A binder at this site on a MarR family transcriptional regulator faces a chemically mixed, mostly helical surface. Nonpolar side chains, which favor burial, lie among asparagines and flexible, positively charged arginines and lysines, which are costly to take out of water.

Target sequence: MTDVSTSQSGTTAPDQRPIALVAWHATEAILRHSQAALAVIDLTQPQWWALNNIIRAKHGLTREEIRDLDVPYGMGTEVMAHAADALAHRGWLVAGADGRLTFTNQGRAGLATAKEHMARVRAEVVGDITEEEYAAAVSVLQRVTDNLA

Starting design, a 92-residue minibinder: MKLEDYYEELRKILKREYGLDDFSAFFDFDPDPNSDPVLVPILEKDGKEINIDVFLPDKEKVKGLISDDPEELYEILKDEIKEKVEEYLEEN

Predicted structure:
Amino acid sequence: MTDVSTSQSGTTAPDQRPIALVAWHATEAILRHSQAALAVIDLTQPQWWALNNIIRAKHGLTREEIRDLDVPYGMGTEVMAHAADALAHRGWLVAGADGRLTFTNQGRAGLATAKEHMARVRAEVVGDITEEEYAAAVSVLQRVTDNLA
Amino acid sequence: MKLEDYYEELRKILKREYGLDDFSAFFDFDPDPNSDPVLVPILEKDGKEINIDVFLPDKEKVKGLISDDPEELYEILKDEIKEKVEEYLEEN
Repeated sequence: MTDVSTSQSGTTAPDQRPIALVAWHATEAILRHSQAALAVIDLTQPQWWALNNIIRAKHGLTREEIRDLDVPYGMGTEVMAHAADALAHRGWLVAGADGRLTFTNQGRAGLATAKEHMARVRAEVVGDITEEEYAAAVSVLQRVTDNLA
Repeated sequence: MKLEDYYEELRKILKREYGLDDFSAFFDFDPDPNSDPVLVPILEKDGKEINIDVFLPDKEKVKGLISDDPEELYEILKDEIKEKVEEYLEEN
């Protein structure tokens, strides 16, 4: 999708910048920061997304369900499934007879550590942005998405 | 008292009633307002892992109880954990 703004010329005030460009730069900065932080604890961004989705599934997820998770940036169809395979190989996940991947105790402990680490990273991203400002920004972006669905 | 202070009591109850070797837990809160929080216990019996999770409705109520009435939340969690442990042991 091209930027909904026409162009920039000269000095651009913050309120006149293209929303798509600003959102893209914020996303890029957040993901770069997140990926670097995850690497410190030996995780990749897809593994982090897989962990967060699997922990919220009451009965775990099959590899196919993980493959089909909605992830940003049009990553390959297998990136999430490969992340789950890596987590299973390192002993964080285990497959039952029904093929559903669930957490081992090692994985639960690892997730607890990762959650604490990434909470600090989230605080760095938010900085002194108020909850009201954060909610308003999210709301605007969601409304843009909804307008174009 | 904080919620975690009650976990020592629960650990003793779980050992006495079900023979569990240890207990610890953490909450997972997702930013999605429609996502239920989950308490993720770490449990073993006779060196074997017990895989249960406790899903709780109403994220804001749970957060409020953590700060304002951790004893009430603990009683809810204790009942849920015991039920899940019993179900797990009956199936395994």

The site comprises target N52, I55, R56, N105, R108, A109, L111, A112 and K115 in helices, with K58 and T104 in loops. All structures and binding outcomes here are computed, and none is measured. Each mutant is compared with the parent, the best design up to that point. The first parent is the starting design, which has no reliable placement on the target.

## Mutant 1: I42V

I42V removes a methyl group from the binder's second strand, where no contacts can yet be assigned. The change may render the binder less potent than the parent in predicted binding, and it is dropped. The mutant has no reliable placement either, so contacts cannot explain the difference.

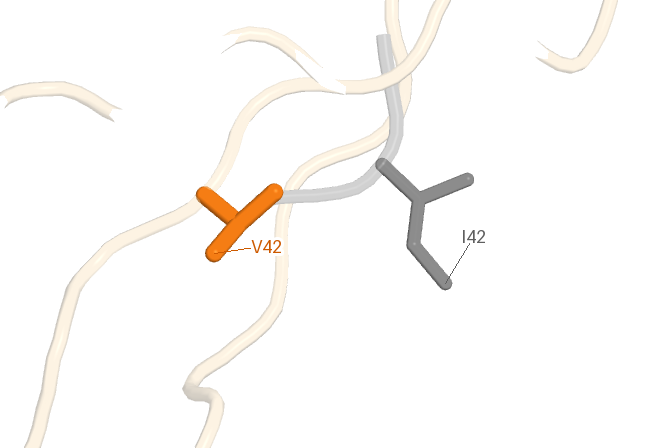
I42V, with the parent overlaid on the mutant's pose: the old side chain is gray, the new one orange, and no target residue (blue in close-ups) is near enough to appear. Only one of the repeated predictions is pictured each time, with dashes for its possible hydrogen bonds; the discussion ignores those that don't recur across predictions.

## Mutant 2: E49D

E49D shortens an acidic binder loop residue, also without assignable contacts, by one methylene. It greatly improves predicted binding, and this mutant becomes the parent. The binder now adopts a defined pose, with D49 resting against target N105 and hydrogen bonding to both its backbone and its side chain. The shorter, less flexible aspartate probably presents its carboxylate at a better distance for these bonds.

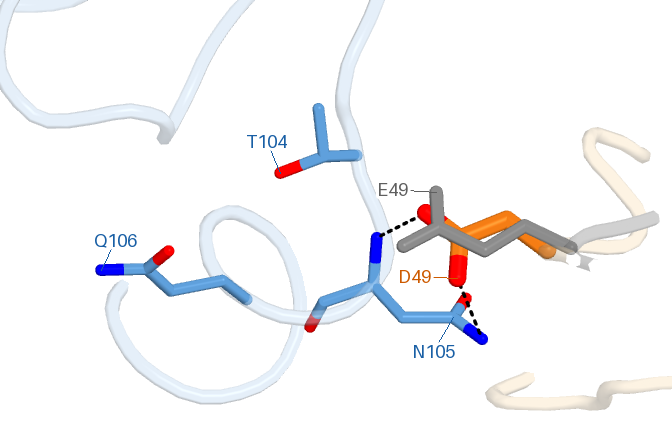
E49D beside target T104, N105 and Q106.

## Mutant 3: V38I

V38I enlarges a residue of the binder's second strand that only grazes target I55 and R56. In this mutant, modelled recognition of the target is improved over the parent, and the change is kept. I38 packs against R56, although binder S35 loses a hydrogen bond to that arginine and binder F55 no longer lies against it. The extra methyl group likely reaches the nonpolar stem of R56 while preserving the β-branching that suits a strand.

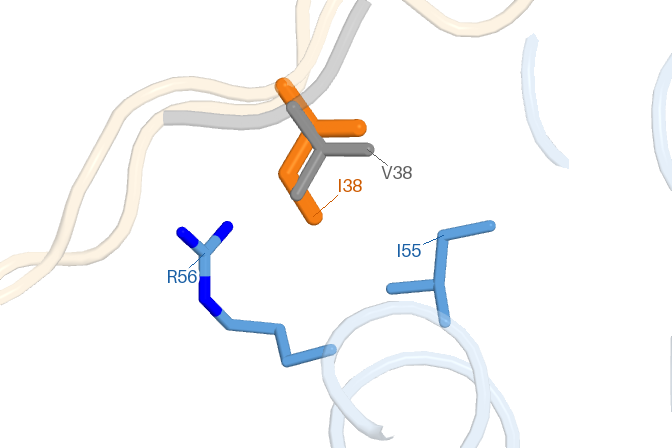
V38I with target I55 and R56.

## Mutant 4: F27Q+I38V

F27Q puts an amide in place of a first-strand ring that brushes target K115, and I38V trims the residue lying against target R56. Carrying both, the binder is expected to be far weaker than the parent, which stays. No dependable pose remains. Mutant 2 has a defined pose and differs from this one only at position 27, so F27Q is implicated, perhaps because the ring supports the binder's own structure.

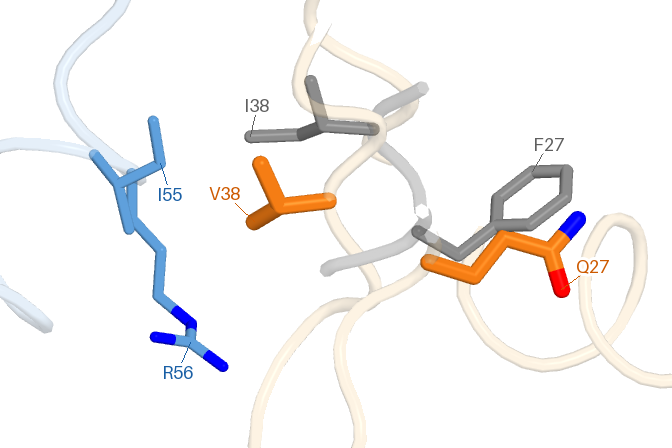
F27Q+I38V, with target I55 and R56.

## Mutant 5: L43T+I52A

L43T+I52A shrinks two hydrophobic binder loop residues. The backbone of L43 hydrogen bonds to target N105, and that of I52 to target R108. The pair appears beneficial to computed binding and is carried forward.

T43 keeps its backbone bond, whereas A52 makes no lasting contact. New packing joins binder I38 to target I55, binder D49 to target T104, and binder F55 to target R56. Binder D28 stops packing against target K115, and binder P41 loses its backbone bond to R108. Smaller loop residues may let the binder settle differently, but neither change can be credited alone.

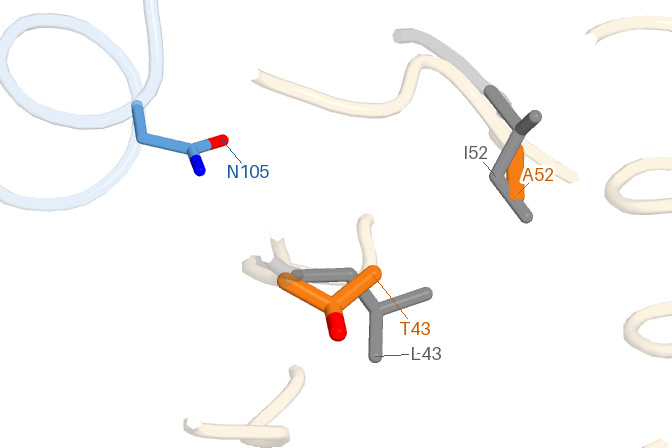
L43T+I52A, with target N105.

## Mutant 6: P41E

P41E replaces a proline in the binder's second strand that lightly touches target R108. The prediction makes it a heavy loser for binding, and it is discarded. Although glutamate could in principle pair with arginine, the binder can no longer be placed with confidence. Proline's constrained backbone may be needed to position the neighboring residues.

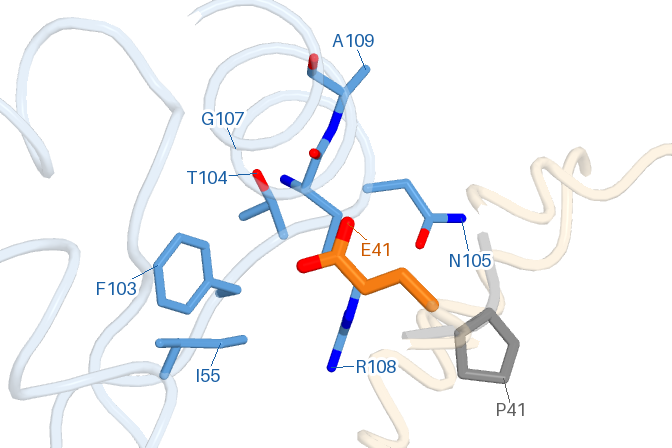
P41E overlaid on the parent's pose, near target residues including I55, N105 and R108.

## Mutant 7: D28Q+D53E

D28Q neutralizes a first-strand residue that forms salt bridges with target R56 and K115 and bonds to R56 through its backbone. D53E lengthens a binder loop residue paired with target R108. Together they may render the binder far less potent, according to the prediction, and neither is kept. The defined pose disappears. Lost charge pairing and a displaced carboxylate are both plausible causes, and this mutant cannot separate them.

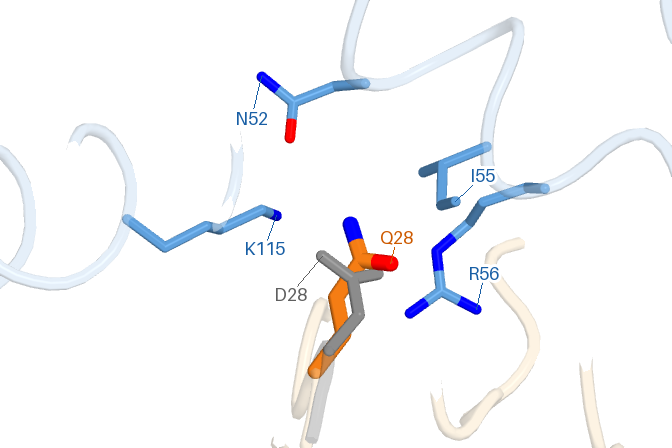
D28Q overlaid on the parent's pose, with target N52, I55, R56 and K115.

## Mutant 8: F26V

F26V removes a ring in the binder's first strand that lies across target R108, L111 and A112. It sharply weakens predicted binding, and the parent stands. V26 reaches only A112. Binder D28 gains packing against target K115 but loses its backbone bond to R56, while binder V40 and D49 lose their packing against target I55 and T104, respectively. Valine seems too small to cover this patch, with effects that spread across the interface.

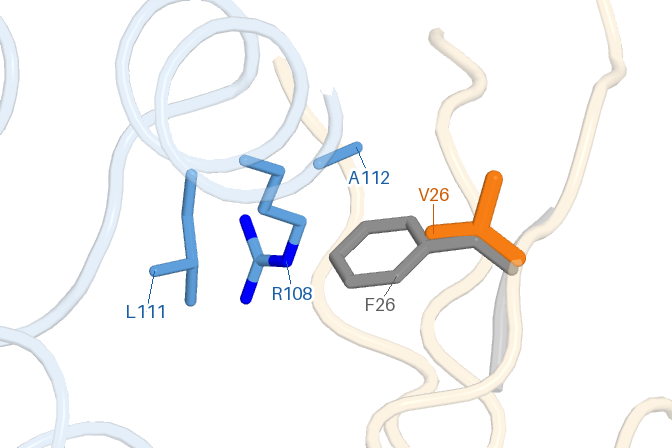
F26V facing target R108, L111 and A112.

## Mutant 9: K84D

K84D reverses a charge in the binder's third helix that sits close to the like charge of target K58. Modelled recognition in this mutant is far poorer than in the parent, so lysine stays. D84 makes only marginal contact with K58, and binder F26 no longer packs against target R108. Simple electrostatics would suggest a gain, and the local contacts do not explain so large a loss.

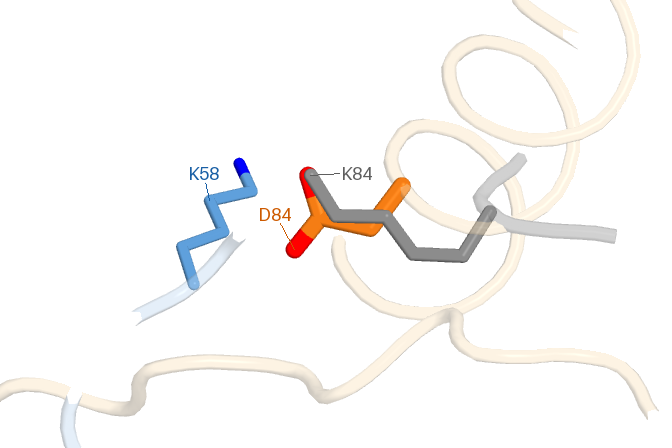
K84D near target K58.

## Mutant 10: F26Y

F26Y adds a hydroxyl to the binder ring that covers target R108, L111 and A112. Carrying it, the binder is predicted to be weaker than the parent, and phenylalanine is retained. Y26 hydrogen bonds to the R108 backbone but packs only against A112. The new bond apparently does not repay the lost nonpolar contact.

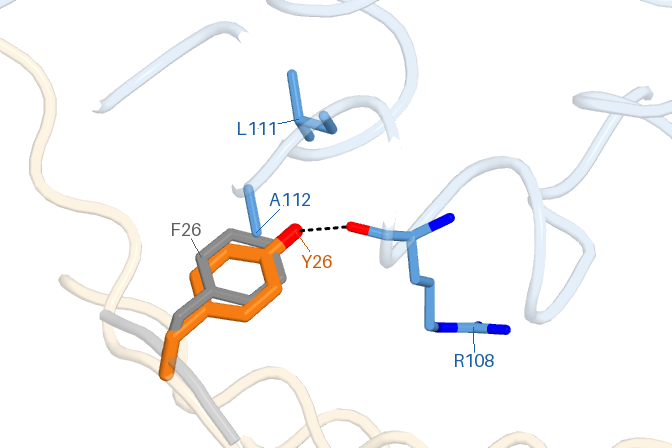
F26Y with target R108, L111 and A112.

## Mutant 11: I66E

I66E introduces a charge into the binder's second helix, at a residue with no persistent target contact. It appears highly detrimental to computed binding and is dropped. No credible pose is found. Interface contacts offer no explanation, but glutamate may disrupt hydrophobic packing within the binder.

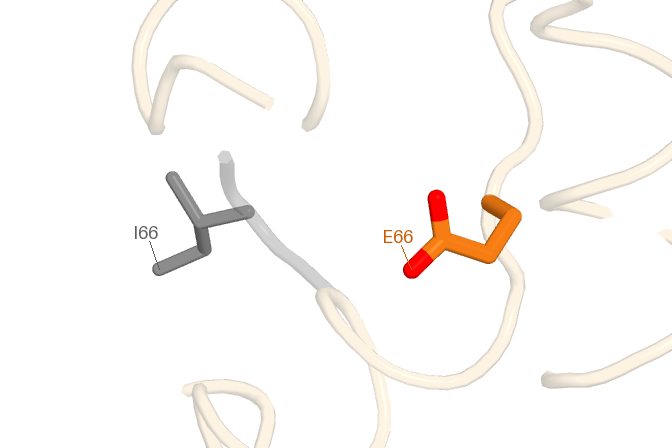
I66E overlaid on the parent's pose, with no target residue close enough to show.

## Mutant 12: F29R+I38L

F29R replaces a binder loop residue that skims target R56 and K115, and I38L moves the branch point of the side chain packed against target I55 and R56. The pair counts as a loser for predicted binding, leaving the parent in place.

L38 keeps both partners, but R29 finds no stable contact. Binder P31 gains packing against target R122, while binder F26 loses its packing against target R108 and binder D28 its backbone bond to R56. An arginine may be unwelcome near this basic surface, although its effect is not isolated.

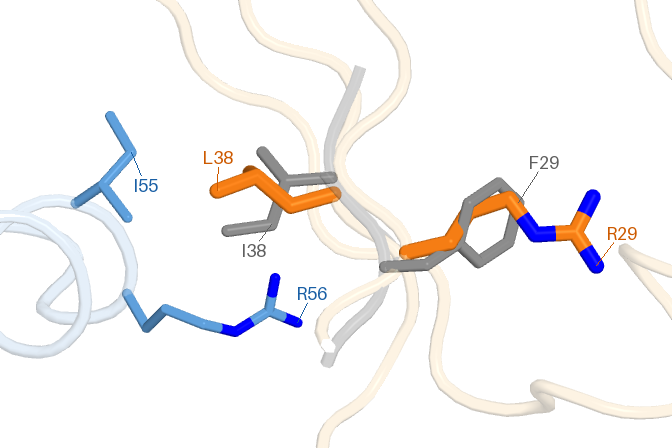
F29R+I38L, with target I55 and R56.

## Mutant 13: F26H

F26H substitutes a smaller, more polar ring for the one resting on target R108, L111 and A112. The prediction suggests that it renders the binder much less potent, and it is not adopted. H26 holds no steady contact, and binder V40 and D49 again lose their packing against target I55 and T104. Taken with valine and tyrosine, this suggests that the patch prefers a side chain both large and nonpolar.

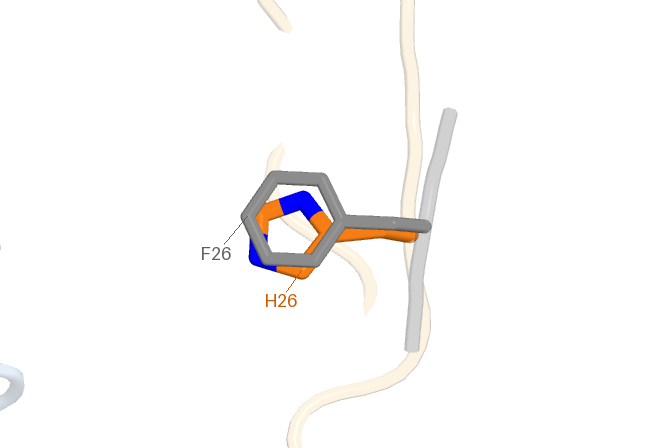
F26H, with the parent overlaid on the mutant's pose and no target residue near enough to draw.

## Mutant 14: D49Y

D49Y replaces the binder loop aspartate that packs against target T104 and N105 and hydrogen bonds to the latter. It severely weakens modelled binding and is discarded. The binder's placement becomes uncertain, probably because a bulky, neutral ring cannot reproduce the compact bonding of the carboxylate.

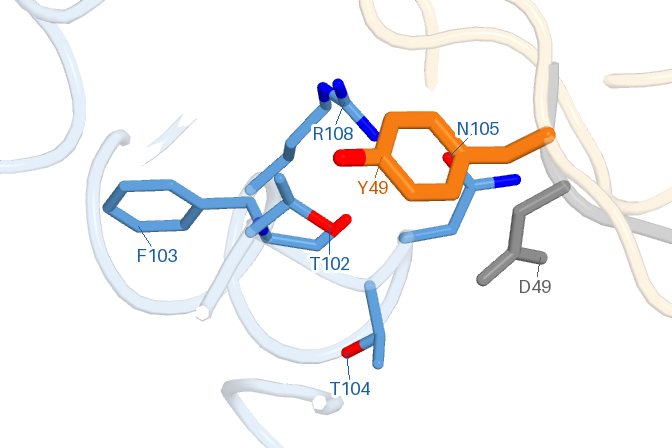
D49Y overlaid on the parent's pose, with target T102, F103, T104, N105 and R108.

## Mutant 15: I38Q+T43L

I38Q puts a polar residue where the binder packs against target I55 and R56, and T43L restores leucine where the binder's backbone bonds to target N105. Predicted recognition in this mutant is far poorer than in the parent, and neither change is kept.

Q38 trades the packing for a hydrogen bond to the I55 backbone, L43 keeps its backbone bond, and binder F26 and D28 gain packing against target K115. Lost nonpolar contact at position 38 is a plausible cause, but T43L may contribute.

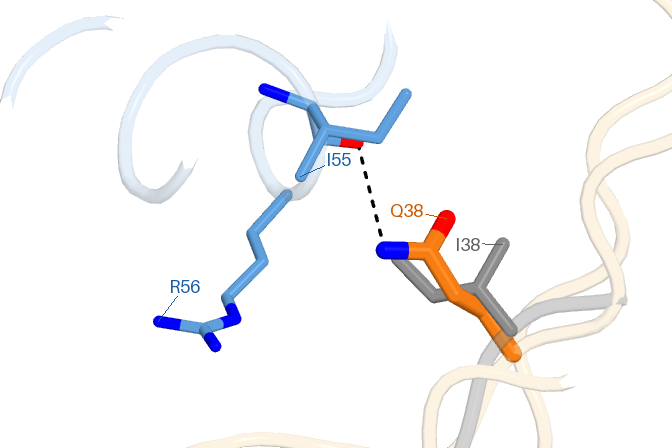
I38Q beside target I55 and R56.

## Mutant 16: D36E

D36E lengthens a binder loop residue whose backbone hydrogen bonds to target R56. Carrying it, the binder is expected to bind about as well as the parent, which is retained. E36 makes the same bond. The tolerance likely reflects an unchanged charge and a contact made through the main chain.

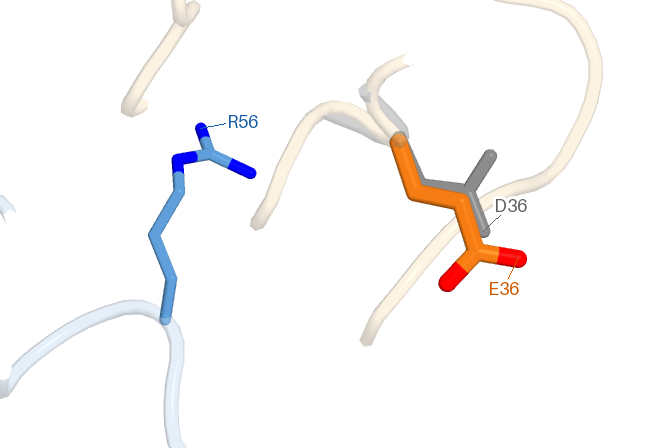
D36E next to target R56.

## Mutant 17: D49E

D49E restores the original glutamate where binder D49 lies against target T104 and N105 and bonds to the backbone and side chain of N105. It appears detrimental to computed binding, so aspartate stays. E49 preserves the packing and the bond to the N105 backbone but loses the one to its side chain, and binder N51 loses its hydrogen bond to target R108. Glutamate allows a defined pose in this background, yet its extra length seems to disturb the polar network.

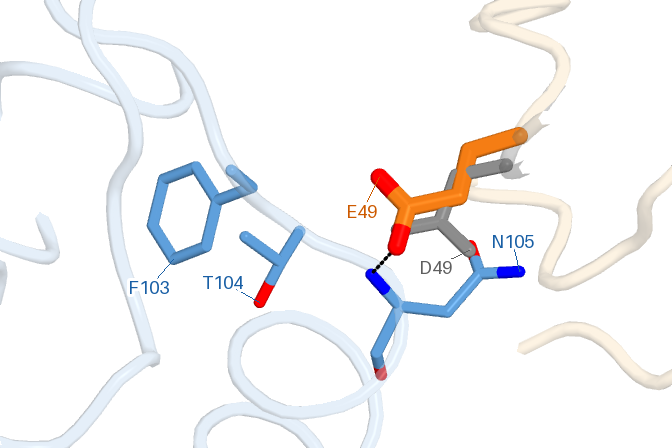
D49E with target F103, T104 and N105.

## The final design and the target's preferences

The best design is mutant 5, which carries V38I+L43T+E49D+I52A. It has a confidently modelled interface and is predicted to bind far better than the starting design.

Final sequence: MKLEDYYEELRKILKREYGLDDFSAFFDFDPDPNSDPILVPITEKDGKDINADVFLPDKEKVKGLISDDPEELYEILKDEIKEKVEEYLEEN

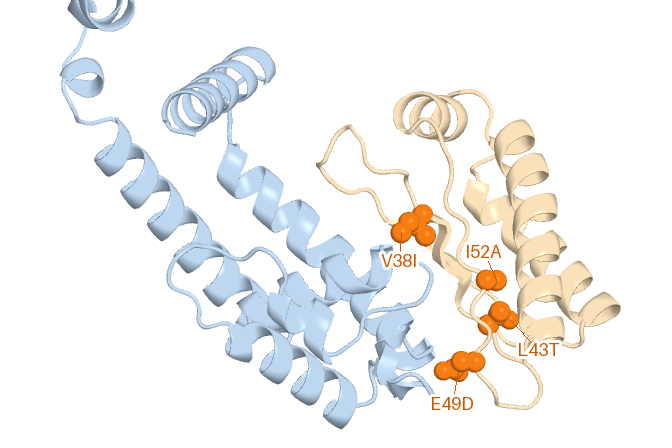
The final complex, with the target pale blue, the binder pale orange and the side chains that differ from the start as orange spheres.

The predictions favor a binder that lays nonpolar strand residues against the target's helices. Binder F26 covers target R108, L111 and A112, and phenylalanine outperforms valine, tyrosine and histidine there. Binder I38 meets target I55 and R56, with isoleucine preferred to valine. Binder V40 and I42 extend this surface over target I55, N105, R108 and A109, and binder F55 reaches target R56 and K58 from a loop.

Around this packing, the predictions favor precisely placed acidic and polar groups. The clearest case is aspartate at binder position 49, whose length appears to suit target N105. Binder D28, D30 and D53 form salt bridges with the target's R56, K115 and R108, though none is tested alone. Binder N51 hydrogen bonds to R108, and positions 36 and 43 bond through their backbones, with 36 accepting either acid.

The predictions disfavor shrinking the ring at binder position 26 or making it polar, enlarging residue 49, and the changes F27Q, P41E, I66E and K84D. Those last changes suggest that a residue with little target contact, or even an apparently repulsive one, is not necessarily free to vary.